Side-chain recognition between a minibinder and lumazine synthase

The surface covered by the binder on 6,7-dimethyl-8-ribityllumazine synthase from Pseudomonadota was formed largely by helices, with adjoining strands and loops, and presented both nonpolar and charged side chains. The binder was a 70-residue miniprotein, and each variant was made from and compared with the current lead. All structures and binding effects described here came from prediction rather than measurement.

Target sequence: MAHVLIVEARFYSHLNDMLLDGVRSALDAEGHSHETVTVPGALEVPAAIALAADSGRFDAYVALGVVIRGETYHFEVVSNESARGIMALTLDGLAIGNGILTVENEEQALARADKTRKDKGGEAAKAALAMLALKEQFGIG

Starting binder sequence: GLEELTEEDKEEVKEFAKKNFFDDDADNLEVVQGYKKQGKDGNYYFAFMFYNDDDDDYYFFAAQKLKKKR

In silico complex, binder last:
Amino acid sequence: MAHVLIVEARFYSHLNDMLLDGVRSALDAEGHSHETVTVPGALEVPAAIALAADSGRFDAYVALGVVIRGETYHFEVVSNESARGIMALTLDGLAIGNGILTVENEEQALARADKTRKDKGGEAAKAALAMLALKEQFGIG
Amino acid sequence: GLEELTEEDKEEVKEFAKKNFFDDDADNLEVVQGYKKQGKDGNYYFAFMFYNDDDDDYYFFAAQKLKKKR
Repeated sequence: MAHVLIVEARFYSHLNDMLLDGVRSALDAEGHSHETVTVPGALEVPAAIALAADSGRFDAYVALGVVIRGETYHFEVVSNESARGIMALTLDGLAIGNGILTVENEEQALARADKTRKDKGGEAAKAALAMLALKEQFGIG
Repeated sequence: GLEELTEEDKEEVKEFAKKNFFDDDADNLEVVQGYKKQGKDGNYYFAFMFYNDDDDDYYFFAAQKLKKKR
């Protein structure tokens, strides 16, 4: 059993609720515990994960958020820099699943957030757990 | 310490992703963002994001030691 921190940016609260439901369903199905923290935006997600990692309280992390082109003024900056921050932390040894949606419109976000469709929240949870298992298999840490 | 992926790096991570996470018909993968970091052992470790045209979706992969000379 792992303890997973879910770090979410809730600019689109309805869509984030759907993502969160997918994450929690996937974690609960495997018997993992979890906590959720909310940050102002996707750019703050990597920093929040880094702060949480310093606490030593969590085994793995799931990043959640929604970035929609045309509605997020700095779309490319938000999407690219949040992903870069997450990749930097992953390369430092943190087990992270990235569930921040970067989409062209709301319909794409709905399709991806819905756990009965693409279920990107559930996929991010599974990715975080897969990375944790890989770390344990290789003794990385 | 993060380094941008070269075009050669992108081809290698595509082959890794095909072999380990996708079927042989995953020829439509595009590396849209990725970074590498040299570990203390001198080898490079990679984190990258793919767009897969087959399902119109993005995938995040991380931290696989690739055996290449740089």

The substitution A62P, in a binder loop, was predicted to be beneficial. The starting design could not be placed reliably on the target, whereas in the variant P62 rested against target T90 and M131. Proline restricts the backbone and offers a nonpolar ring, either of which may have helped seat the loop. This variant became the current lead.

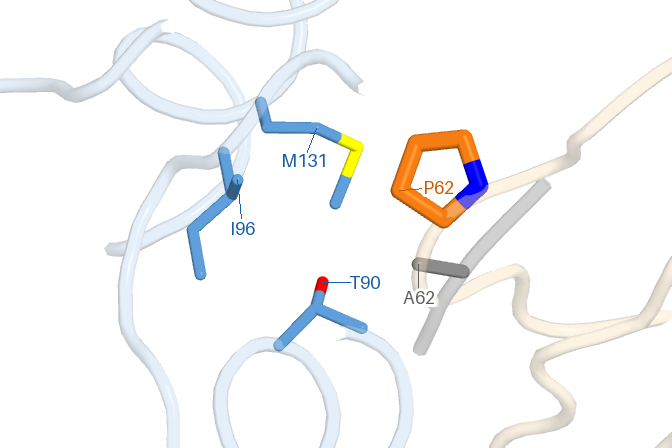
Binder substitution A62P near target T90, I96 and M131, with the old side chain in gray, the new one in orange and target residues in blue. The close-ups each come from a single predicted structure, whose polar contacts are dashed; a bond that most other predictions lack is treated as absent in the text.

With L2M, in the binder's N-terminal loop, predicted affinity increased. Leucine had touched target A88 and L91; methionine kept those contacts and also reached R84. Its longer, flexible side chain probably followed the helical surface better, and it was retained.

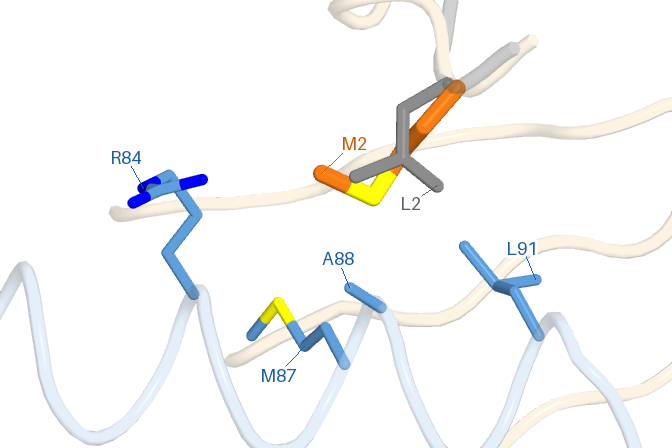
L2M beside target R84, M87, A88 and L91.

M2R, at the same position, was computed to be unfavorable. Arginine still met target A88 and L91 but lost R84, plausibly through repulsion between like charges. A new contact between binder M49 and target A83 did not compensate, and methionine stayed.

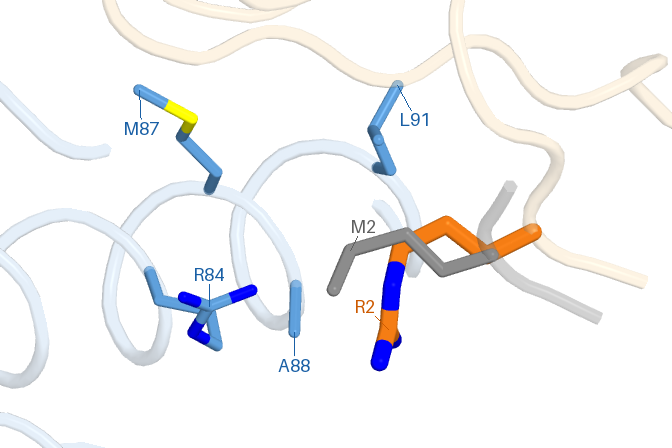
M2R beside target R84, M87, A88 and L91.

The loop substitution D55N was predicted to be neutral. Aspartate had only grazed target R112 and K118, while the asparagine residue formed a backbone hydrogen bond to R112. Trading the charge for this bond brought no evident advantage, so the current lead was unchanged.

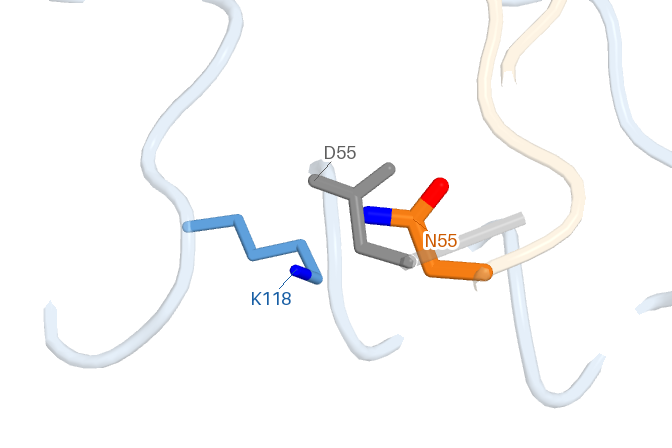
D55N near target K118.

Predicted affinity decreased with M2E. Glutamate formed a salt bridge with target R84 but gave up methionine's packing against R84, A88 and L91. Since both charged replacements fell short, nonpolar coverage appeared to matter more here than charge pairing. The variant was set aside.

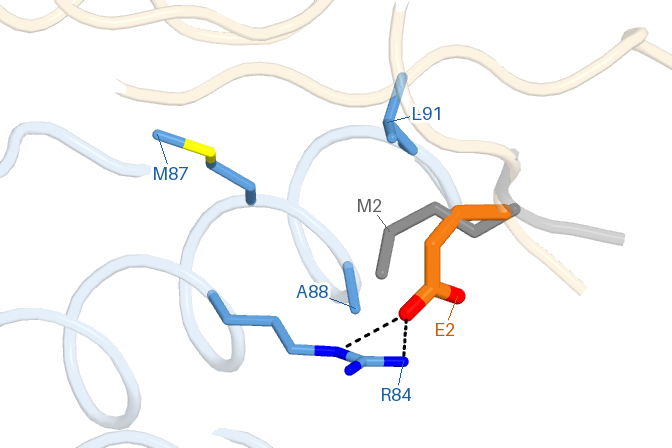
M2E beside target R84, M87, A88 and L91.

F60L, in the binder's third strand, was predicted to be strongly deleterious. Phenylalanine had lain against target I86, M87 and N98. Leucine kept M87 and N98 but exchanged I86 for A83, and the backbone hydrogen bond from binder Y58 to target K120 disappeared. Hydrophobicity alone was apparently insufficient, and F60 was kept.

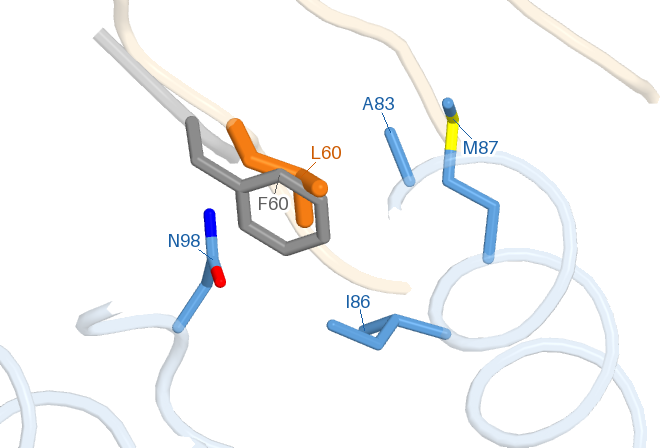
F60L among target A83, I86, M87 and N98.

In the same strand, D57Q was computed to be unfavorable. Aspartate had formed salt bridges with target R112, K118 and K120, whereas glutamine merely leaned on R112, and binder Y58 lost its backbone bond to target K120. New packing of binder Y45 against target I140, and of binder M49 against target A83, did not offset this. The basic cluster seemed to need a negative partner, and D57 remained.

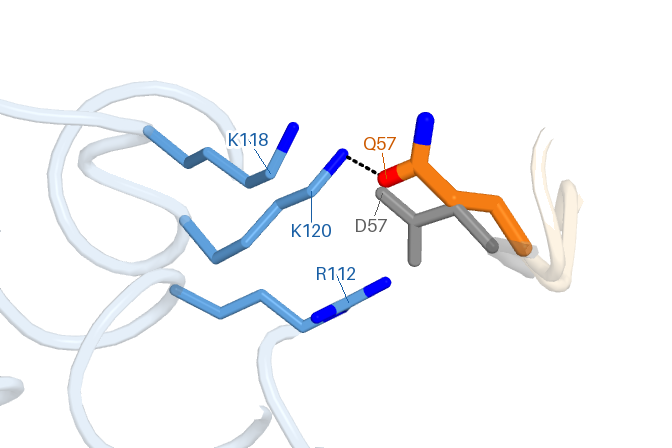
D57Q with target R112, K118 and K120.

For M2E/F60T, predicted affinity decreased sharply, and the variant was discarded. The original side chains had both packed against the target helix running through I86 and A88, but no reliable binding arrangement emerged for the variant. M2E alone had been less damaging, suggesting that F60T added to the loss, although it was not tested separately.

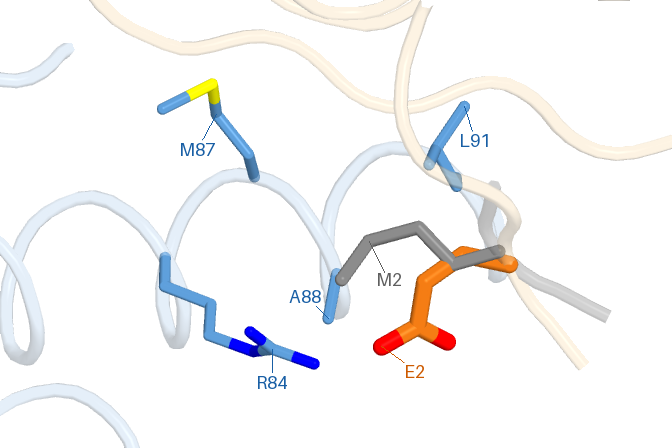
The M2E substitution of M2E/F60T, with target R84, M87, A88 and L91.

Y35A, in the binder's first strand, was computed to be highly unfavorable. Tyrosine had covered target R84 and M87, while alanine only brushed M87 and L91. A methyl group presumably could not fill the space between binder strand and target helix. The current lead kept its tyrosine.

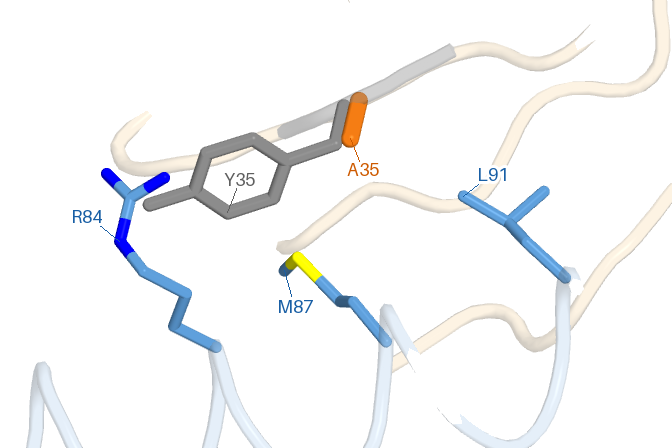
Y35A facing target R84, M87 and L91.

F60S was predicted to be deleterious and was not adopted. Of phenylalanine's packing against target I86, M87 and N98, only a faint contact with N98 survived. Binder Q33 also lost target M87, and binder A63 lost its backbone hydrogen bond to target T90. This again suggested a need for the aromatic ring, though the contacts did not explain why serine cost less than leucine.

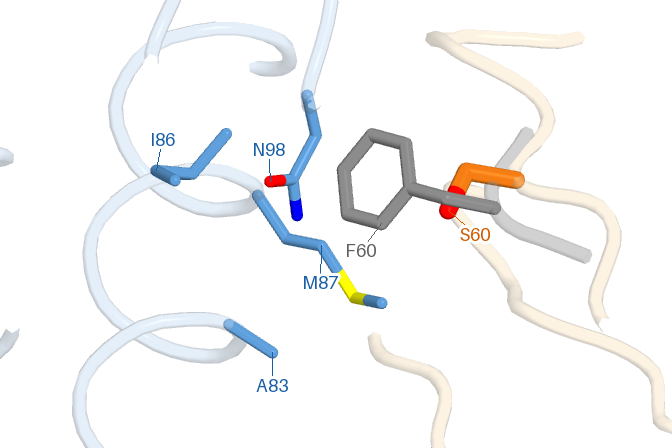
F60S among target A83, I86, M87 and N98.

The pair F46A/K65P, in the binder's second strand and C-terminal loop respectively, was computed to be favorable. Binder position 46 made only marginal contact with target L91 before and after, while P65 settled against target F138, which lysine had scarcely reached. Binder K40 gained a hydrogen bond between its backbone and that of target G139, along with packing against target G141, and binder D41 met target G139. Closer engagement of the target's C-terminus may explain the gain, but neither substitution could be credited alone. Both were carried forward.

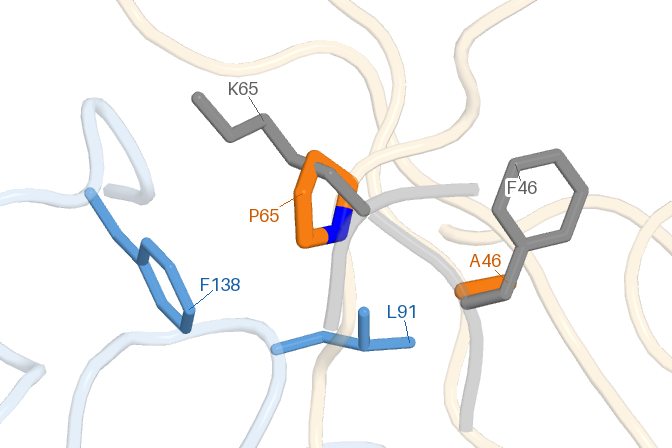
F46A/K65P with target L91 and F138.

Predicted affinity decreased greatly with the loop substitutions D55H/P62D. In the current lead, D55 formed a salt bridge with target K118, which histidine hardly touched. Aspartate at binder position 62 kept proline's contact with target M131 but lost T90, and binder K40 and D41 released the target's C-terminus. The lost ion pair, a loosened loop or a charge beside methionine could each have contributed. Neither substitution was kept.

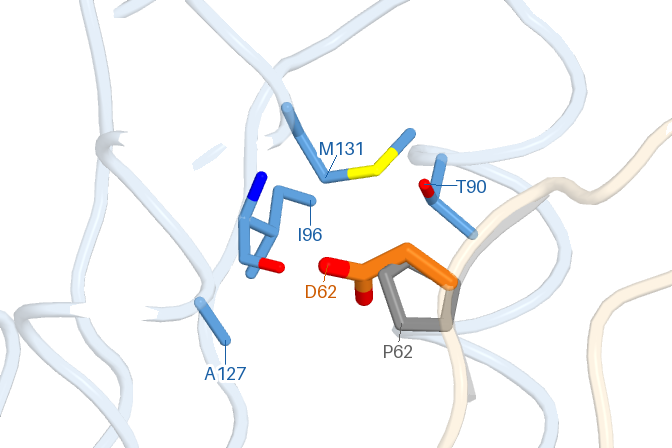
The P62D substitution of D55H/P62D, with target T90, I96, A127 and M131.

Q33F, in the first strand, left predicted affinity essentially unchanged. Glutamine had hydrogen-bonded to the backbone of target N80 and packed against N80 and M87. Phenylalanine lost the bond, kept the packing and added target R84, while binder F60 gained target A83. The extra contact may have balanced the lost bond, and Q33 stayed.

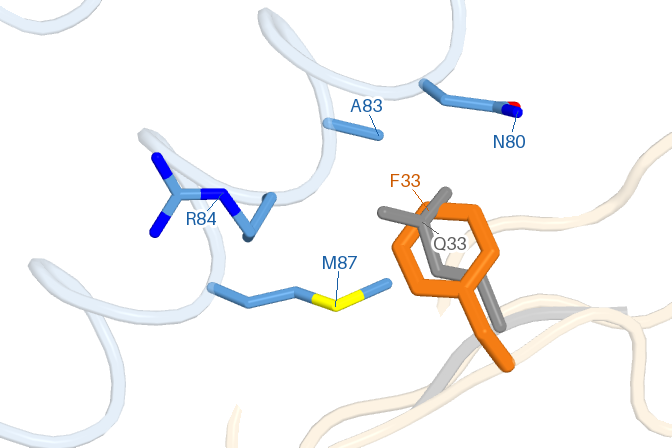
Q33F near target N80, A83, R84 and M87.

Y45G, in the second strand, was predicted to be severely deleterious. Tyrosine had lain along target F138, G139 and I140 and hydrogen-bonded to the G139 backbone. Glycine made only a glancing contact with target L91, and binder K40 and D41 lost their hold on the target's C-terminus. Removing the ring probably left this region unsupported, and glycine may also have destabilized the strand. The variant was dropped.

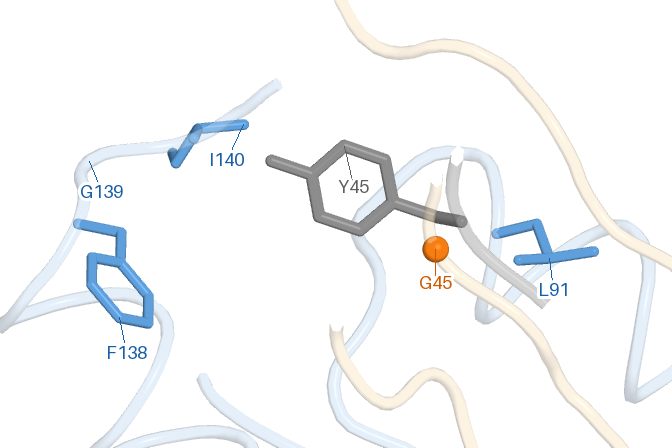
Y45G with target L91, F138, G139 and I140.

With F50I, also in the second strand, predicted affinity increased. Neither side chain made persistent contact with the target, but binder Y59 gained a hydrogen bond to target K118. The effect was presumably indirect, perhaps because β-branched isoleucine suits a strand and adjusted the binder's own packing. This variant became the current lead.

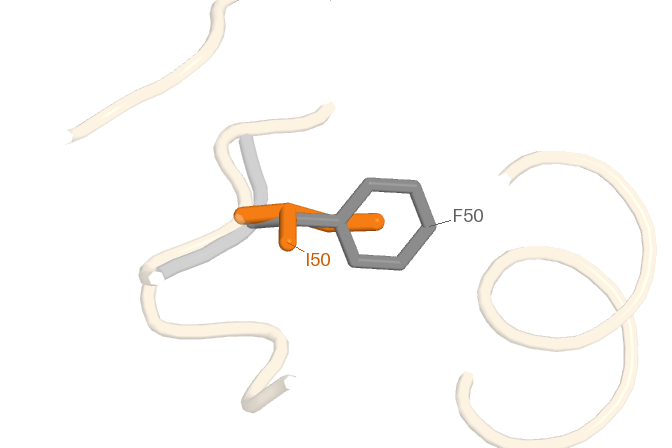
F50I, with no target residue close enough to be drawn.

N52D, further along that strand, was computed to be neutral. Neither asparagine nor aspartate engaged the target consistently, so the added charge apparently found no partner there. N52 was retained.

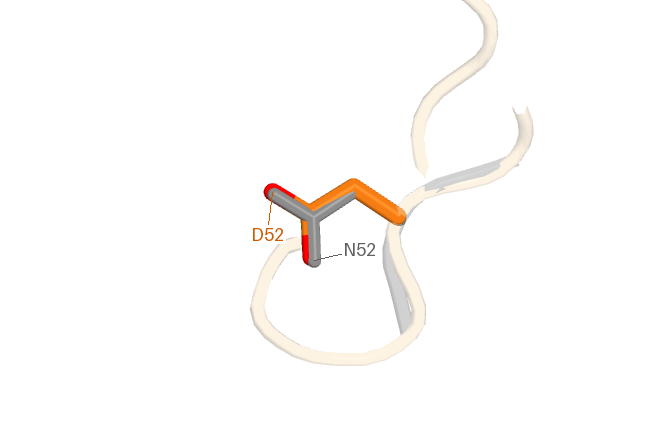
N52D, with no target residue near enough to appear.

The best design overall carried L2M/F46A/F50I/A62P/K65P. It had a confidently modelled interface and was predicted to bind far better than the starting design.

Final binder sequence: GMEELTEEDKEEVKEFAKKNFFDDDADNLEVVQGYKKQGKDGNYYAAFMIYNDDDDDYYFFPAQPLKKKR

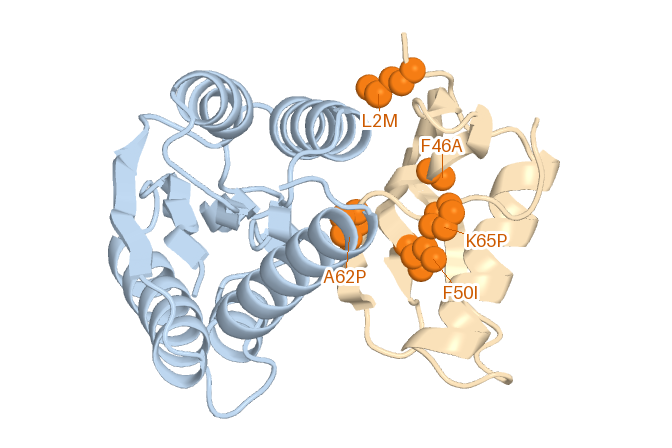
The final complex, with the target in pale blue, the binder in pale orange and side chains that differ from the start as orange spheres.

The predictions favored a binder that covered the target helix from N80 to L91 with well-fitted, largely nonpolar side chains: methionine at binder position 2, tyrosine at 35 and phenylalanine at 60, with proline at 62 against target T90 and M131. Binder position 33 accepted glutamine or phenylalanine. The target's basic cluster of R112, K118 and K120 favored aspartate at binder position 57, whereas position 55 tolerated asparagine in the lead where it was tried. Isoleucine at binder position 50 appeared to help indirectly. Binder Y45 and the F46A/K65P pair were also favored, although the associated contacts with the target's C-terminus were not among the main contacts of the final model. The changes to avoid, according to the predictions, were a charge at binder position 2, smaller nonaromatic residues at 35, 45 or 60, loss of the charge at 57, and the combination D55H/P62D.